Client: The target is 4a-hydroxytetrahydrobiopterin dehydratase from Pseudomonadota: MNDDFQGWERRDKPPTLFRRFAFAQYAQTRAFLDALSALSEEIQRHPQNINFGTTYVNITIGAVDDTALSAEDEQFAGRIAALAERGE

The starting binder is a nanobody: QVQLVESGGGLVQAGGSLRLSCAVSGRTSDTAFDGWFRQAPGKEREFVAGIIVLIRMKYVADSAKGRFTISRDNAKNSVYLQMDSLKPEDTALYYCAASLSSFVDIYTLGRQMDYWGQGTQVTVSS

Co-folded model of the target and the binder:
């Protein structure tokens, strides 16, 4: 079910991982977004869904259909969470 | 209104390369997401590649991954699609599209685009 250790909410229909990242100010949000862009380029993957504002980033990882979440999806989610923990 | 003008299409042999360009202009010229779609005769229009303008985060459809590269020149307000290792199945009318929203959902992108160009033909012969 949910994995509180990783901080992502597991969802169904379709199977996805969701997380809202919150930041104190735009500079931190932007640093996270820039790091996310670099990670996405490095591993050639991107979030299925992304929505962001001045102090938040909402990210959904998973397939567009009923395809089950893969180990790669979970690894991607973990690396994204690590970017937020850098405190930038 | 925002205007999108594609260029760079043409006839190329399989294995060849083409570079498509899309100039984004108009009184409201700041778009949030720019993308390329294509449509072959008798088929539904499909997403090819896109870019979130602010952070330059790139989206590439599986059918194009490793072969097509999207980039953006913010000073010229232009987006490019470099197409390498072209195959006959890449033959299609290629459209530039843009959204004023940075919200991205790959499943619904085609319904989210606010502006569309008229398209440029790419034909790949064997």
């Amino acid at each position: 079910m949910n994995d509180d250790f990783q901080g992502w909410e597991r969802r169904d229909k379709p199977p996805t991982l969701f997380r809202r990242f919150a930041f104190a100010q735009y500079a931190q949000t932007r640093a996270f977004l820039d790091a996310l862009s670099a990670l996405s380029e490095e591993i050639q993957r991107h979030p299925q869904n992304i929505n962001f504002g001045t102090t938040y980033v909402n990210i959904t990882i998973g397939a567009v259909d009923d395809t089950a979440l893969s180990a790669e999806d979970e690894q991607f989610a973990g690396r994204i969470a690590a970017l937020a923990e850098r405190g930038e | 209104q925002v205007q999108l003008v594609e260029s760079g299409g043409g006839l190329v042999q399989a294995g060849g390369s083409l570079r498509l360009s899309c100039a984004v202009s108009g009184r409201t010229s700041d778009t949030a997401f720019d993308g390329w779609f294509r449509q072959a005769p008798g088929k539904e229009r499909e997403f090819v590649a896109g870019i979130i303008v602010l952070i330059r985060m790139k989206y590439v459809a599986d059918s194009a991954k490793g072969r097509f590269t999207i980039s953006r020149d913010n000073a010229k307000n232009s987006v490019y699609l470099q197409m390498d290792s072209l195959k006959p199945e890449d033959t299609a009318l290629y459209y530039c599209a843009a959204s004023l929203s940075s919200f991205v959902d790959i499943y619904t992108l085609g319904r989210q685009m606010d502006y569309w160009g008229q398209g440029t033909q790419v034909t790949v012969s064997s």

Where do they meet?

Consultant: Every structure and outcome here is computed, and none is measured. Numbering runs sequentially along each chain, without an antibody scheme.

The binder's CDR3 lies along a target strand, with Val104 and Ile106 making backbone hydrogen bonds to target Ile50 and Gln48. Binder Ser102, Phe103 and Asp105 also touch this strand, and Tyr107 reaches target Val64. In CDR2, Leu54, Ile55 and Met57 meet a target helix between Arg30 and Ser40, Ile52 touches target Phe52, and Tyr59 meets the target loop at His46 and Pro47.

Client: In the first trial, is lysine in place of binder Tyr107 expected to increase affinity?

Consultant: Yes, an increase is expected, and this becomes the running best. Lysine keeps the contact with target Val64, plausibly through its hydrocarbon stem, so a ring seems unnecessary here. Binder Tyr59 also gains packing against target Pro47.

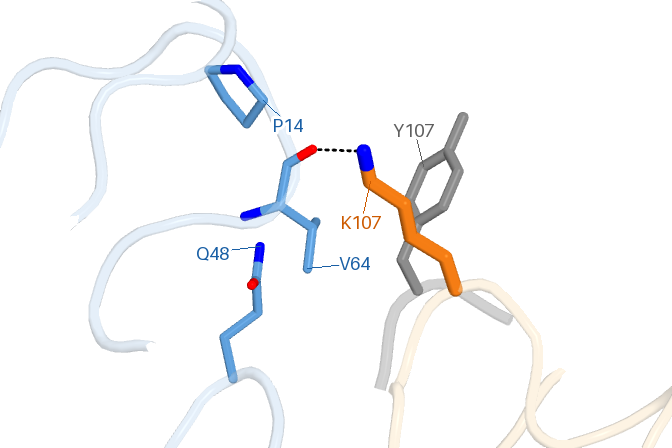
Lysine (orange) in place of binder Tyr107 (gray), with target Pro14, Gln48 and Val64 in blue. Here and below, any dashes link polar atoms that lie close in one sampled model; the discussion ignores those that don't recur across predictions.

Client: Does asparagine in place of binder Asp105 push affinity up or down?

Consultant: Neither direction, the prediction suggests, so aspartate stays. Both similarly sized side chains rest against target Asn49, though binder Phe103 loses its contact with that residue. The negative charge appears dispensable.

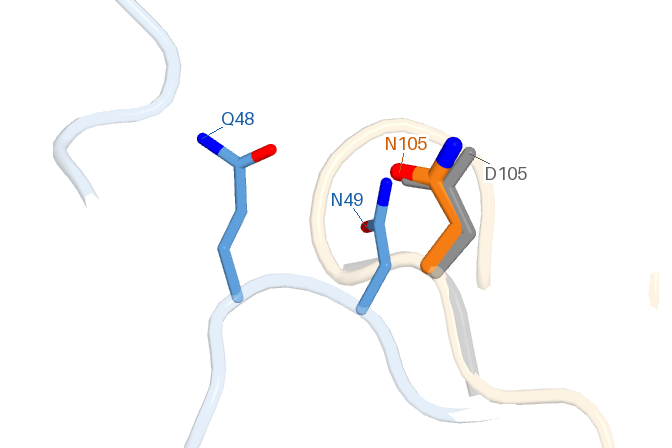
Asparagine in place of binder Asp105, beside target Gln48 and Asn49.

Client: Predict the consequence for target engagement of isoleucine in place of binder Leu54, glutamate in place of Arg56 and histidine in place of Tyr59.

Consultant: Much weaker engagement is predicted, and the binder cannot be placed reliably. Previously, Leu54 lay against target Arg30, Arg56 only grazed target Ser37, and Tyr59 hydrogen-bonded to the backbone of target Pro47. The three replacements cannot be judged separately, and none is kept.

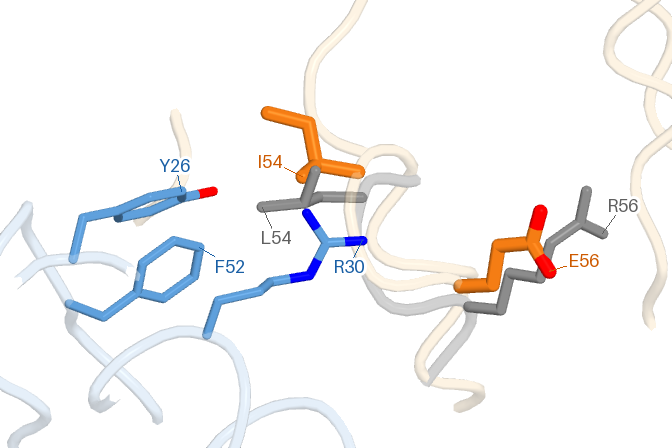
Isoleucine and glutamate in place of binder Leu54 and Arg56, with target Tyr26, Arg30 and Phe52.

Client: Is the effect on affinity of aspartate in place of binder Leu54, with phenylalanine in place of Ser102, positive, negative or null?

Consultant: Strongly negative in the prediction, with no dependable binding arrangement. Aspartate offers less hydrocarbon to lay against target Arg30, while phenylalanine may crowd target Phe52 where serine fitted. Either could be responsible.

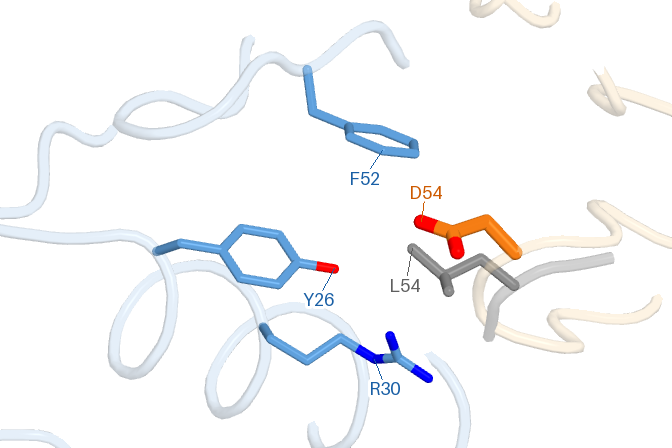
Aspartate in place of binder Leu54, with target Tyr26, Arg30 and Phe52.

Client: Does tyrosine in place of binder Phe103 undermine what the running best already does well?

Consultant: No, it is predicted to keep pace, though it is not adopted. Either ring lies over target Asn49 and Asn51. Tyrosine adds a hydrogen bond to that Asn49, perhaps merely trading away one with water.

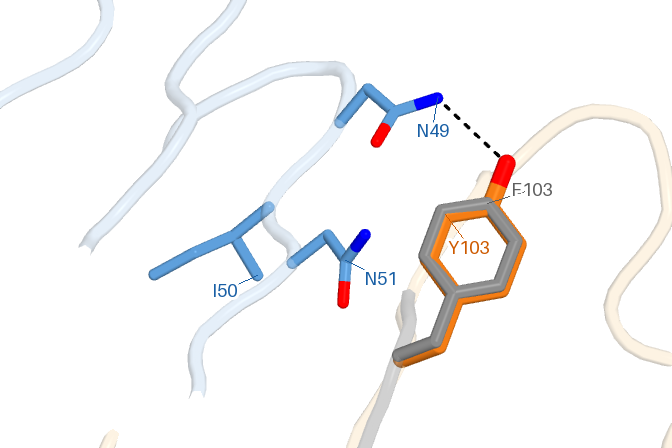
Tyrosine in place of binder Phe103, beside target Asn49, Ile50 and Asn51.

Client: Determine whether binding rises with tyrosine in place of binder Leu54 and serine in place of Tyr59.

Consultant: No, predicted binding falls sharply, and the binder's position becomes uncertain. Serine is probably too short to reach target His46 and Pro47 as Tyr59 did, and a ring may fit poorly beside target Arg30. This trial cannot separate the two.

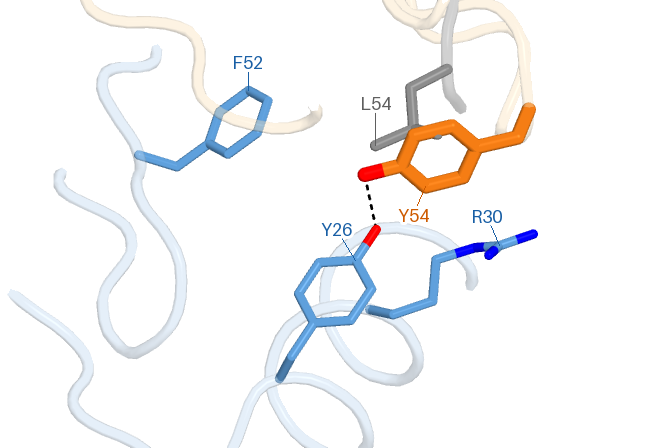
Tyrosine in place of binder Leu54, with target Tyr26, Arg30 and Phe52.

Client: Are asparagine in place of binder Ser102, tyrosine in place of Phe103 and glutamate in place of Arg111 expected to increase affinity?

Consultant: Yes, an increase is expected, and all three enter the running best. Asn102 keeps the contact with target Phe52, and Tyr103 again hydrogen-bonds to target Asn49. Position 111 has no lasting target contact before or after, but binder Lys107 gains a salt bridge to target Asp66. Tyrosine alone made little difference, so the gain presumably involves the other replacements or the combination.

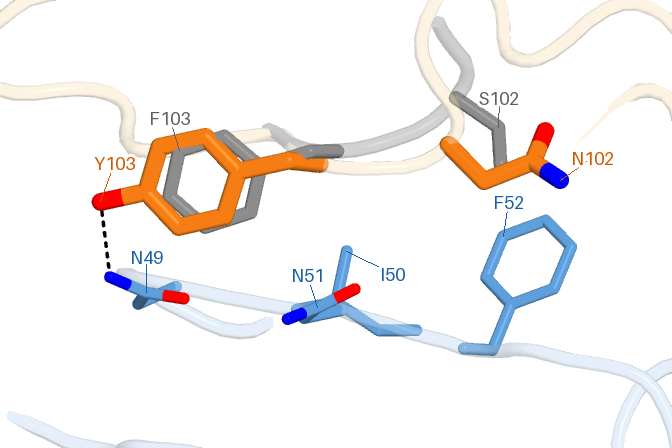
Asparagine and tyrosine in place of binder Ser102 and Phe103, along target Asn49 to Phe52.

Client: I'd welcome your opinion on whether glutamate in place of binder Val104, with threonine in place of Asp105, pushes affinity up or down.

Consultant: Down, by a large predicted margin, with no convincing complex. Valine sat against target Ile50, a hydrophobic partner likely to suit a carboxylate poorly. Threonine may also sacrifice aspartate's hydrogen bond to target Asn49.

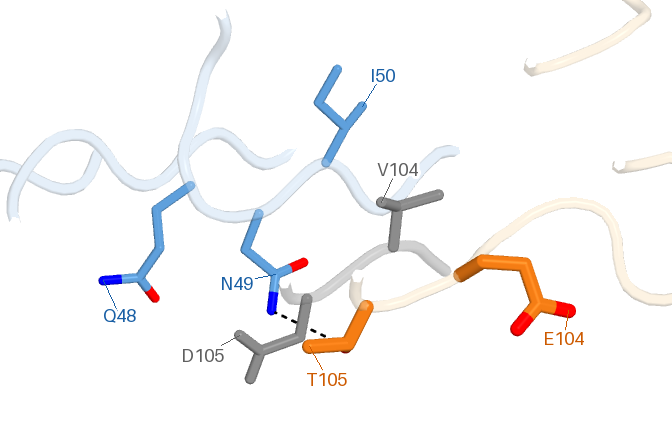
Glutamate and threonine in place of binder Val104 and Asp105, with target Gln48, Asn49 and Ile50.

Client: What does serine in place of binder Met57 mean for target engagement?

Consultant: Far weaker engagement is expected, and no reliable pose emerges. Methionine's long, flexible side chain touches target Leu36, Ser37 and Ser40 on the helix and Pro47 on the loop. Small, polar serine probably leaves that space unfilled. Here a single replacement accounts for the loss.

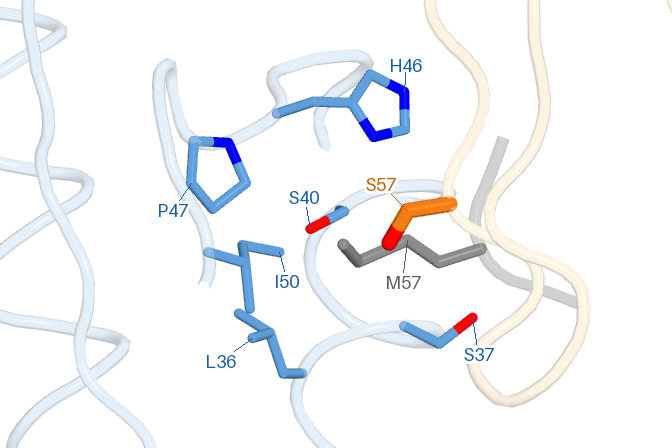
Serine in place of binder Met57, with target Leu36, Ser37, Ser40 and Pro47.

Client: Is the effect of glutamate in place of binder Leu54 positive, negative or null?

Consultant: Negative for predicted affinity. Glutamate keeps the backbone hydrogen bond to target Arg30 and adds a hydrogen bond to target Tyr26, but loses leucine's packing on the arginine. Binder Ile55 shifts its packing from target Ser37 to Arg30, and binder Met57 leaves target Ser40. Even with a new salt bridge from binder Lys58 to target Glu41, the polar gains apparently do not repay the disturbed packing.

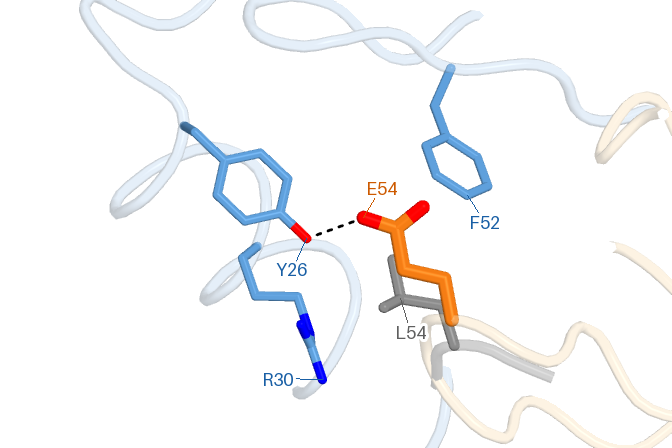
Glutamate in place of binder Leu54, with target Tyr26, Arg30 and Phe52.

Client: Does arginine in place of binder Tyr59 undermine the running best?

Consultant: Yes, it is predicted to undermine it severely. Arginine still touches target His46 but lacks the hydrogen bond to the backbone of target Pro47. Binder Met57 trades target Ser40 and Pro47 for His46 and Ile50, while binder Val104 stops packing against that Ile50. Tyrosine seems to help seat its neighbours.

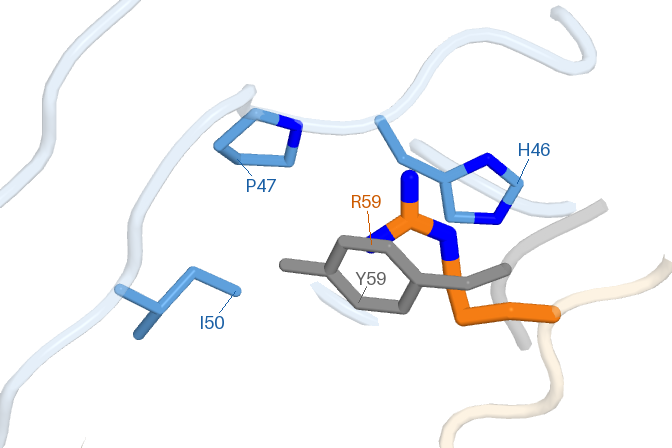
Arginine in place of binder Tyr59, with target His46, Pro47 and Ile50.

Client: Determine whether binding rises with aspartate in place of binder Tyr59 and phenylalanine in place of Asn102.

Consultant: No, computed binding falls steeply, leaving no trustworthy placement. Charged aspartate cannot donate a hydrogen bond to the backbone of target Pro47 as tyrosine can, and phenylalanine may be too bulky beside target Phe52. Their shares of the loss are unknown.

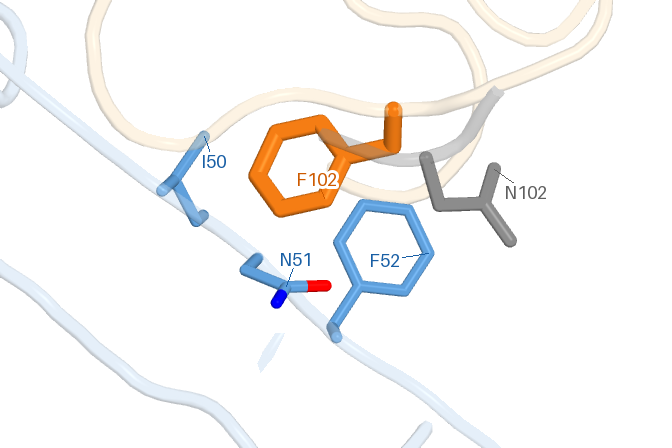
Phenylalanine in place of binder Asn102, laid onto the earlier design's pose beside target Ile50, Asn51 and Phe52.

Client: Are tyrosine in place of binder Ile52 and valine in place of Asn102 expected to increase affinity?

Consultant: No; a large decrease is expected, and the binding geometry is unresolved. Both original residues touch target Phe52. A larger ring at one position or branching near the backbone at the other could spoil that shared fit.

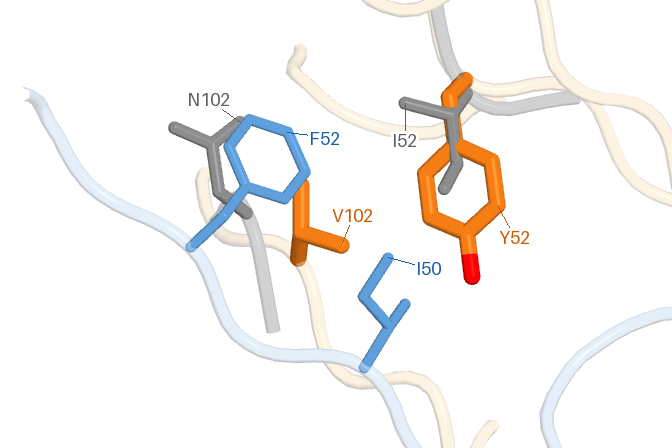
Tyrosine and valine in place of binder Ile52 and Asn102, laid onto the earlier design's pose beside target Ile50 and Phe52.

Client: Do phenylalanine in place of binder Leu54 and alanine in place of Asp105 push affinity up or down?

Consultant: Far down, as modelled. Phenylalanine touches target Tyr26 and Phe52 as well as Arg30, but the backbone hydrogen bond to that arginine goes. Alanine only brushes target Gln48 and Asn49, losing aspartate's hydrogen bond. Binder Tyr103 also lets go of target Asn49, and binder Ile55 loses packing on target Ser37. Both loops are disturbed, so neither replacement takes sole blame.

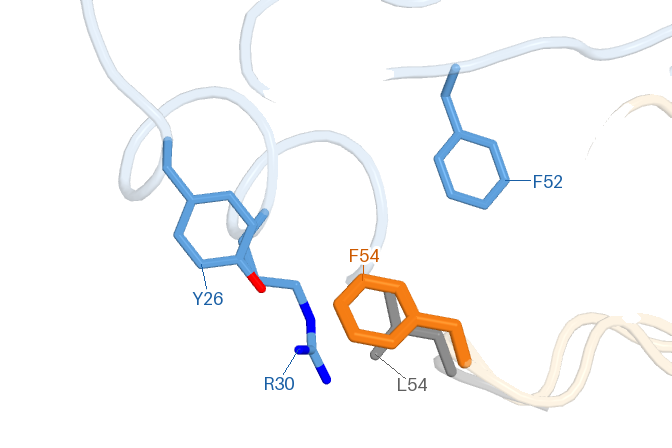
Phenylalanine in place of binder Leu54, with target Tyr26, Arg30 and Phe52.

Client: Predict engagement with glutamate in place of binder Leu54, tryptophan in place of Val104 and leucine in place of Asp105.

Consultant: Much weaker engagement is predicted, without a credible pose. Glutamate was already unfavourable alone. In addition, tryptophan may disrupt the backbone pairing with target Ile50, and leucine's side chain cannot hydrogen-bond to target Asn49.

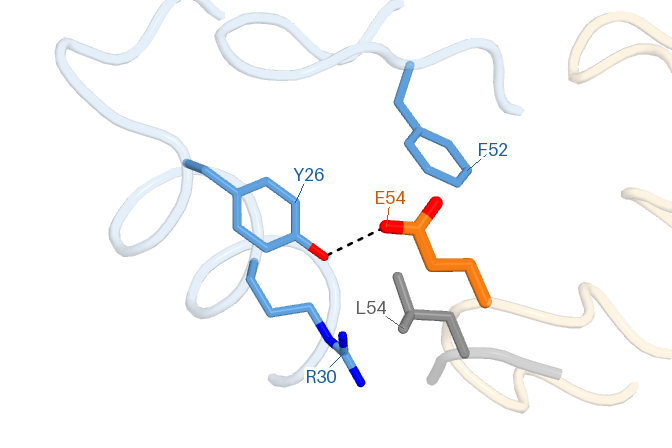
Glutamate in place of binder Leu54, shown with target Tyr26, Arg30 and Phe52.

Client: Is the effect of threonine in place of both binder Tyr103 and Ile106 positive, negative or null?

Consultant: Positive for predicted affinity, and both join the running best. Thr103 gives up target Asn49 but keeps touching target Asn51 and now hydrogen-bonds to it. Thr106 loses target Val64, retains packing and backbone pairing with target Gln48, and adds a hydrogen bond to that residue's backbone. Threonine favours extended chains and carries a short-reaching hydroxyl, which plausibly suits this polar strand, though neither replacement is tested alone.

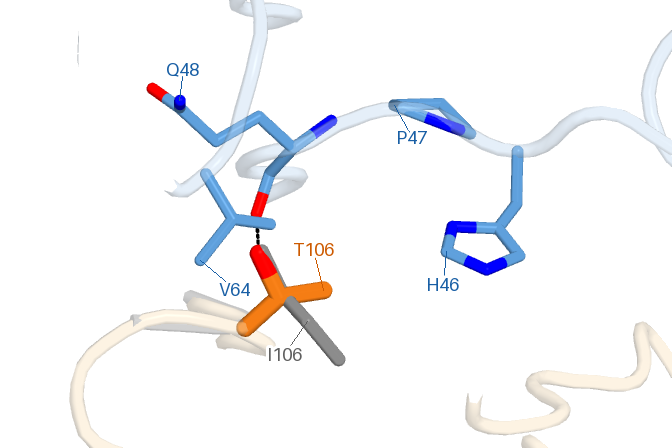
Threonine in place of binder Ile106, with target His46, Pro47, Gln48 and Val64.

Client: On this running best, does arginine in place of binder Tyr59 undermine what already works?

Consultant: Yes, the predicted loss is again large. The hydrogen bond to target Pro47 disappears, binder Met57 leaves target Ser40 and Pro47, and binder Val104 loses its packing on target Ile50. New hydrogen bonds from binder Lys58 to target His46 and binder Asp105 to target Gln48 evidently do not compensate.

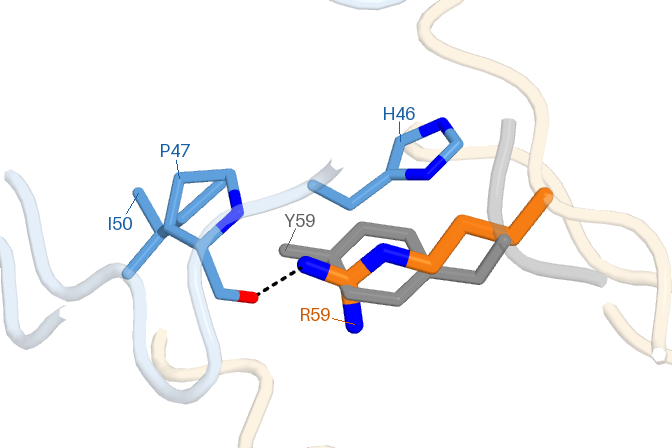
Arginine in place of binder Tyr59, shown with target His46, Pro47 and Ile50.

Client: Determine whether binding rises with glutamine in place of binder Leu54, threonine in place of Met57 and valine in place of Thr103.

Consultant: No, modelled binding falls a long way. Glutamine scarcely reaches target Arg30, threonine exchanges methionine's broad packing for a hydrogen bond to target Ser37, and valine touches target Asn51 without bonding to it. Binder Ile55 and Tyr59 lose their hydrogen bonds to target Ser37 and Pro47. Shortening Met57 is a plausible contributor, given the serine trial, but is not isolated here.

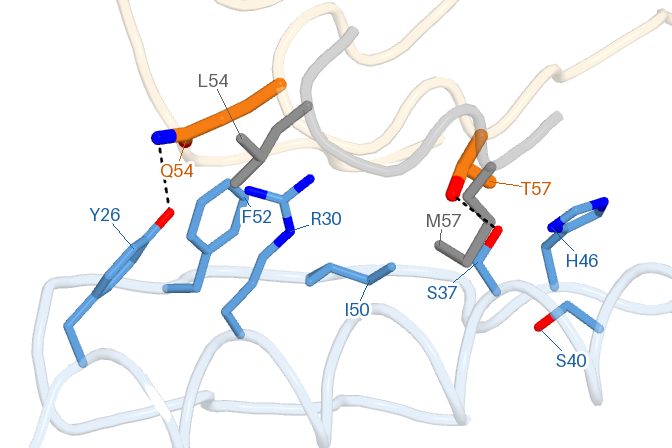
Glutamine and threonine in place of binder Leu54 and Met57, with target Tyr26, Arg30, Ser37 and Ser40.

Client: Which design is best overall?

Consultant: The one carrying Asn102, Thr103, Thr106, Lys107 and Glu111, all in CDR3. It is predicted to be far better than the start, with a confidently modelled interface: QVQLVESGGGLVQAGGSLRLSCAVSGRTSDTAFDGWFRQAPGKEREFVAGIIVLIRMKYVADSAKGRFTISRDNAKNSVYLQMDSLKPEDTALYYCAASLSNTVDTKTLGEQMDYWGQGTQVTVSS

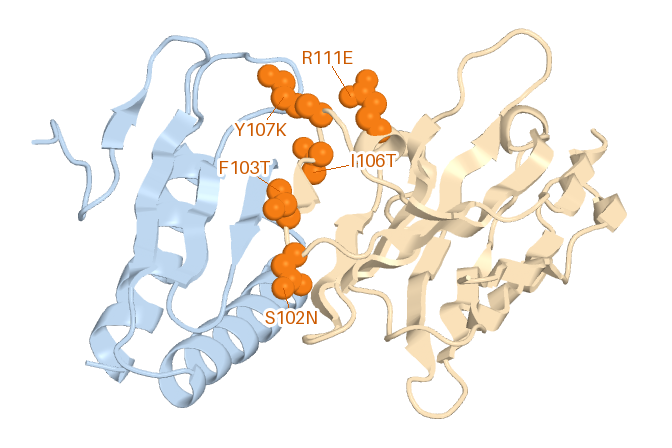
The final complex, with the target pale blue, the binder pale orange and side chains that differ from the start as orange spheres.

Client: What does this target want from a binder?

Consultant: In CDR2, the predictions favour a long hydrophobic side chain at Met57, between the target's helix and loop, and tyrosine at 59, with its ring against target His46 and a hydrogen bond to the Pro47 backbone. They favour leucine at 54 against target Arg30, although only glutamate was compared alone. Binder Ile52 and Ile55 supply further nonpolar packing.

In CDR3, they favour backbone pairing from binder 102, 104 and 106 to target Phe52, Ile50 and Gln48. That goes with valine against the isoleucine, compact polar side chains at 102, 103, 105 and 106, and lysine at 107 near target Val64 and Asp66. Much of this rests on combined replacements.

The clearest things to avoid in the binder are serine at 57, arginine at 59 and glutamate at 54. More tentatively, the predictions disfavour hydrophobic side chains at 102 and charge or bulk at 104. They favour extra polar contacts only where the existing CDR2 packing and CDR3 backbone pairing survive.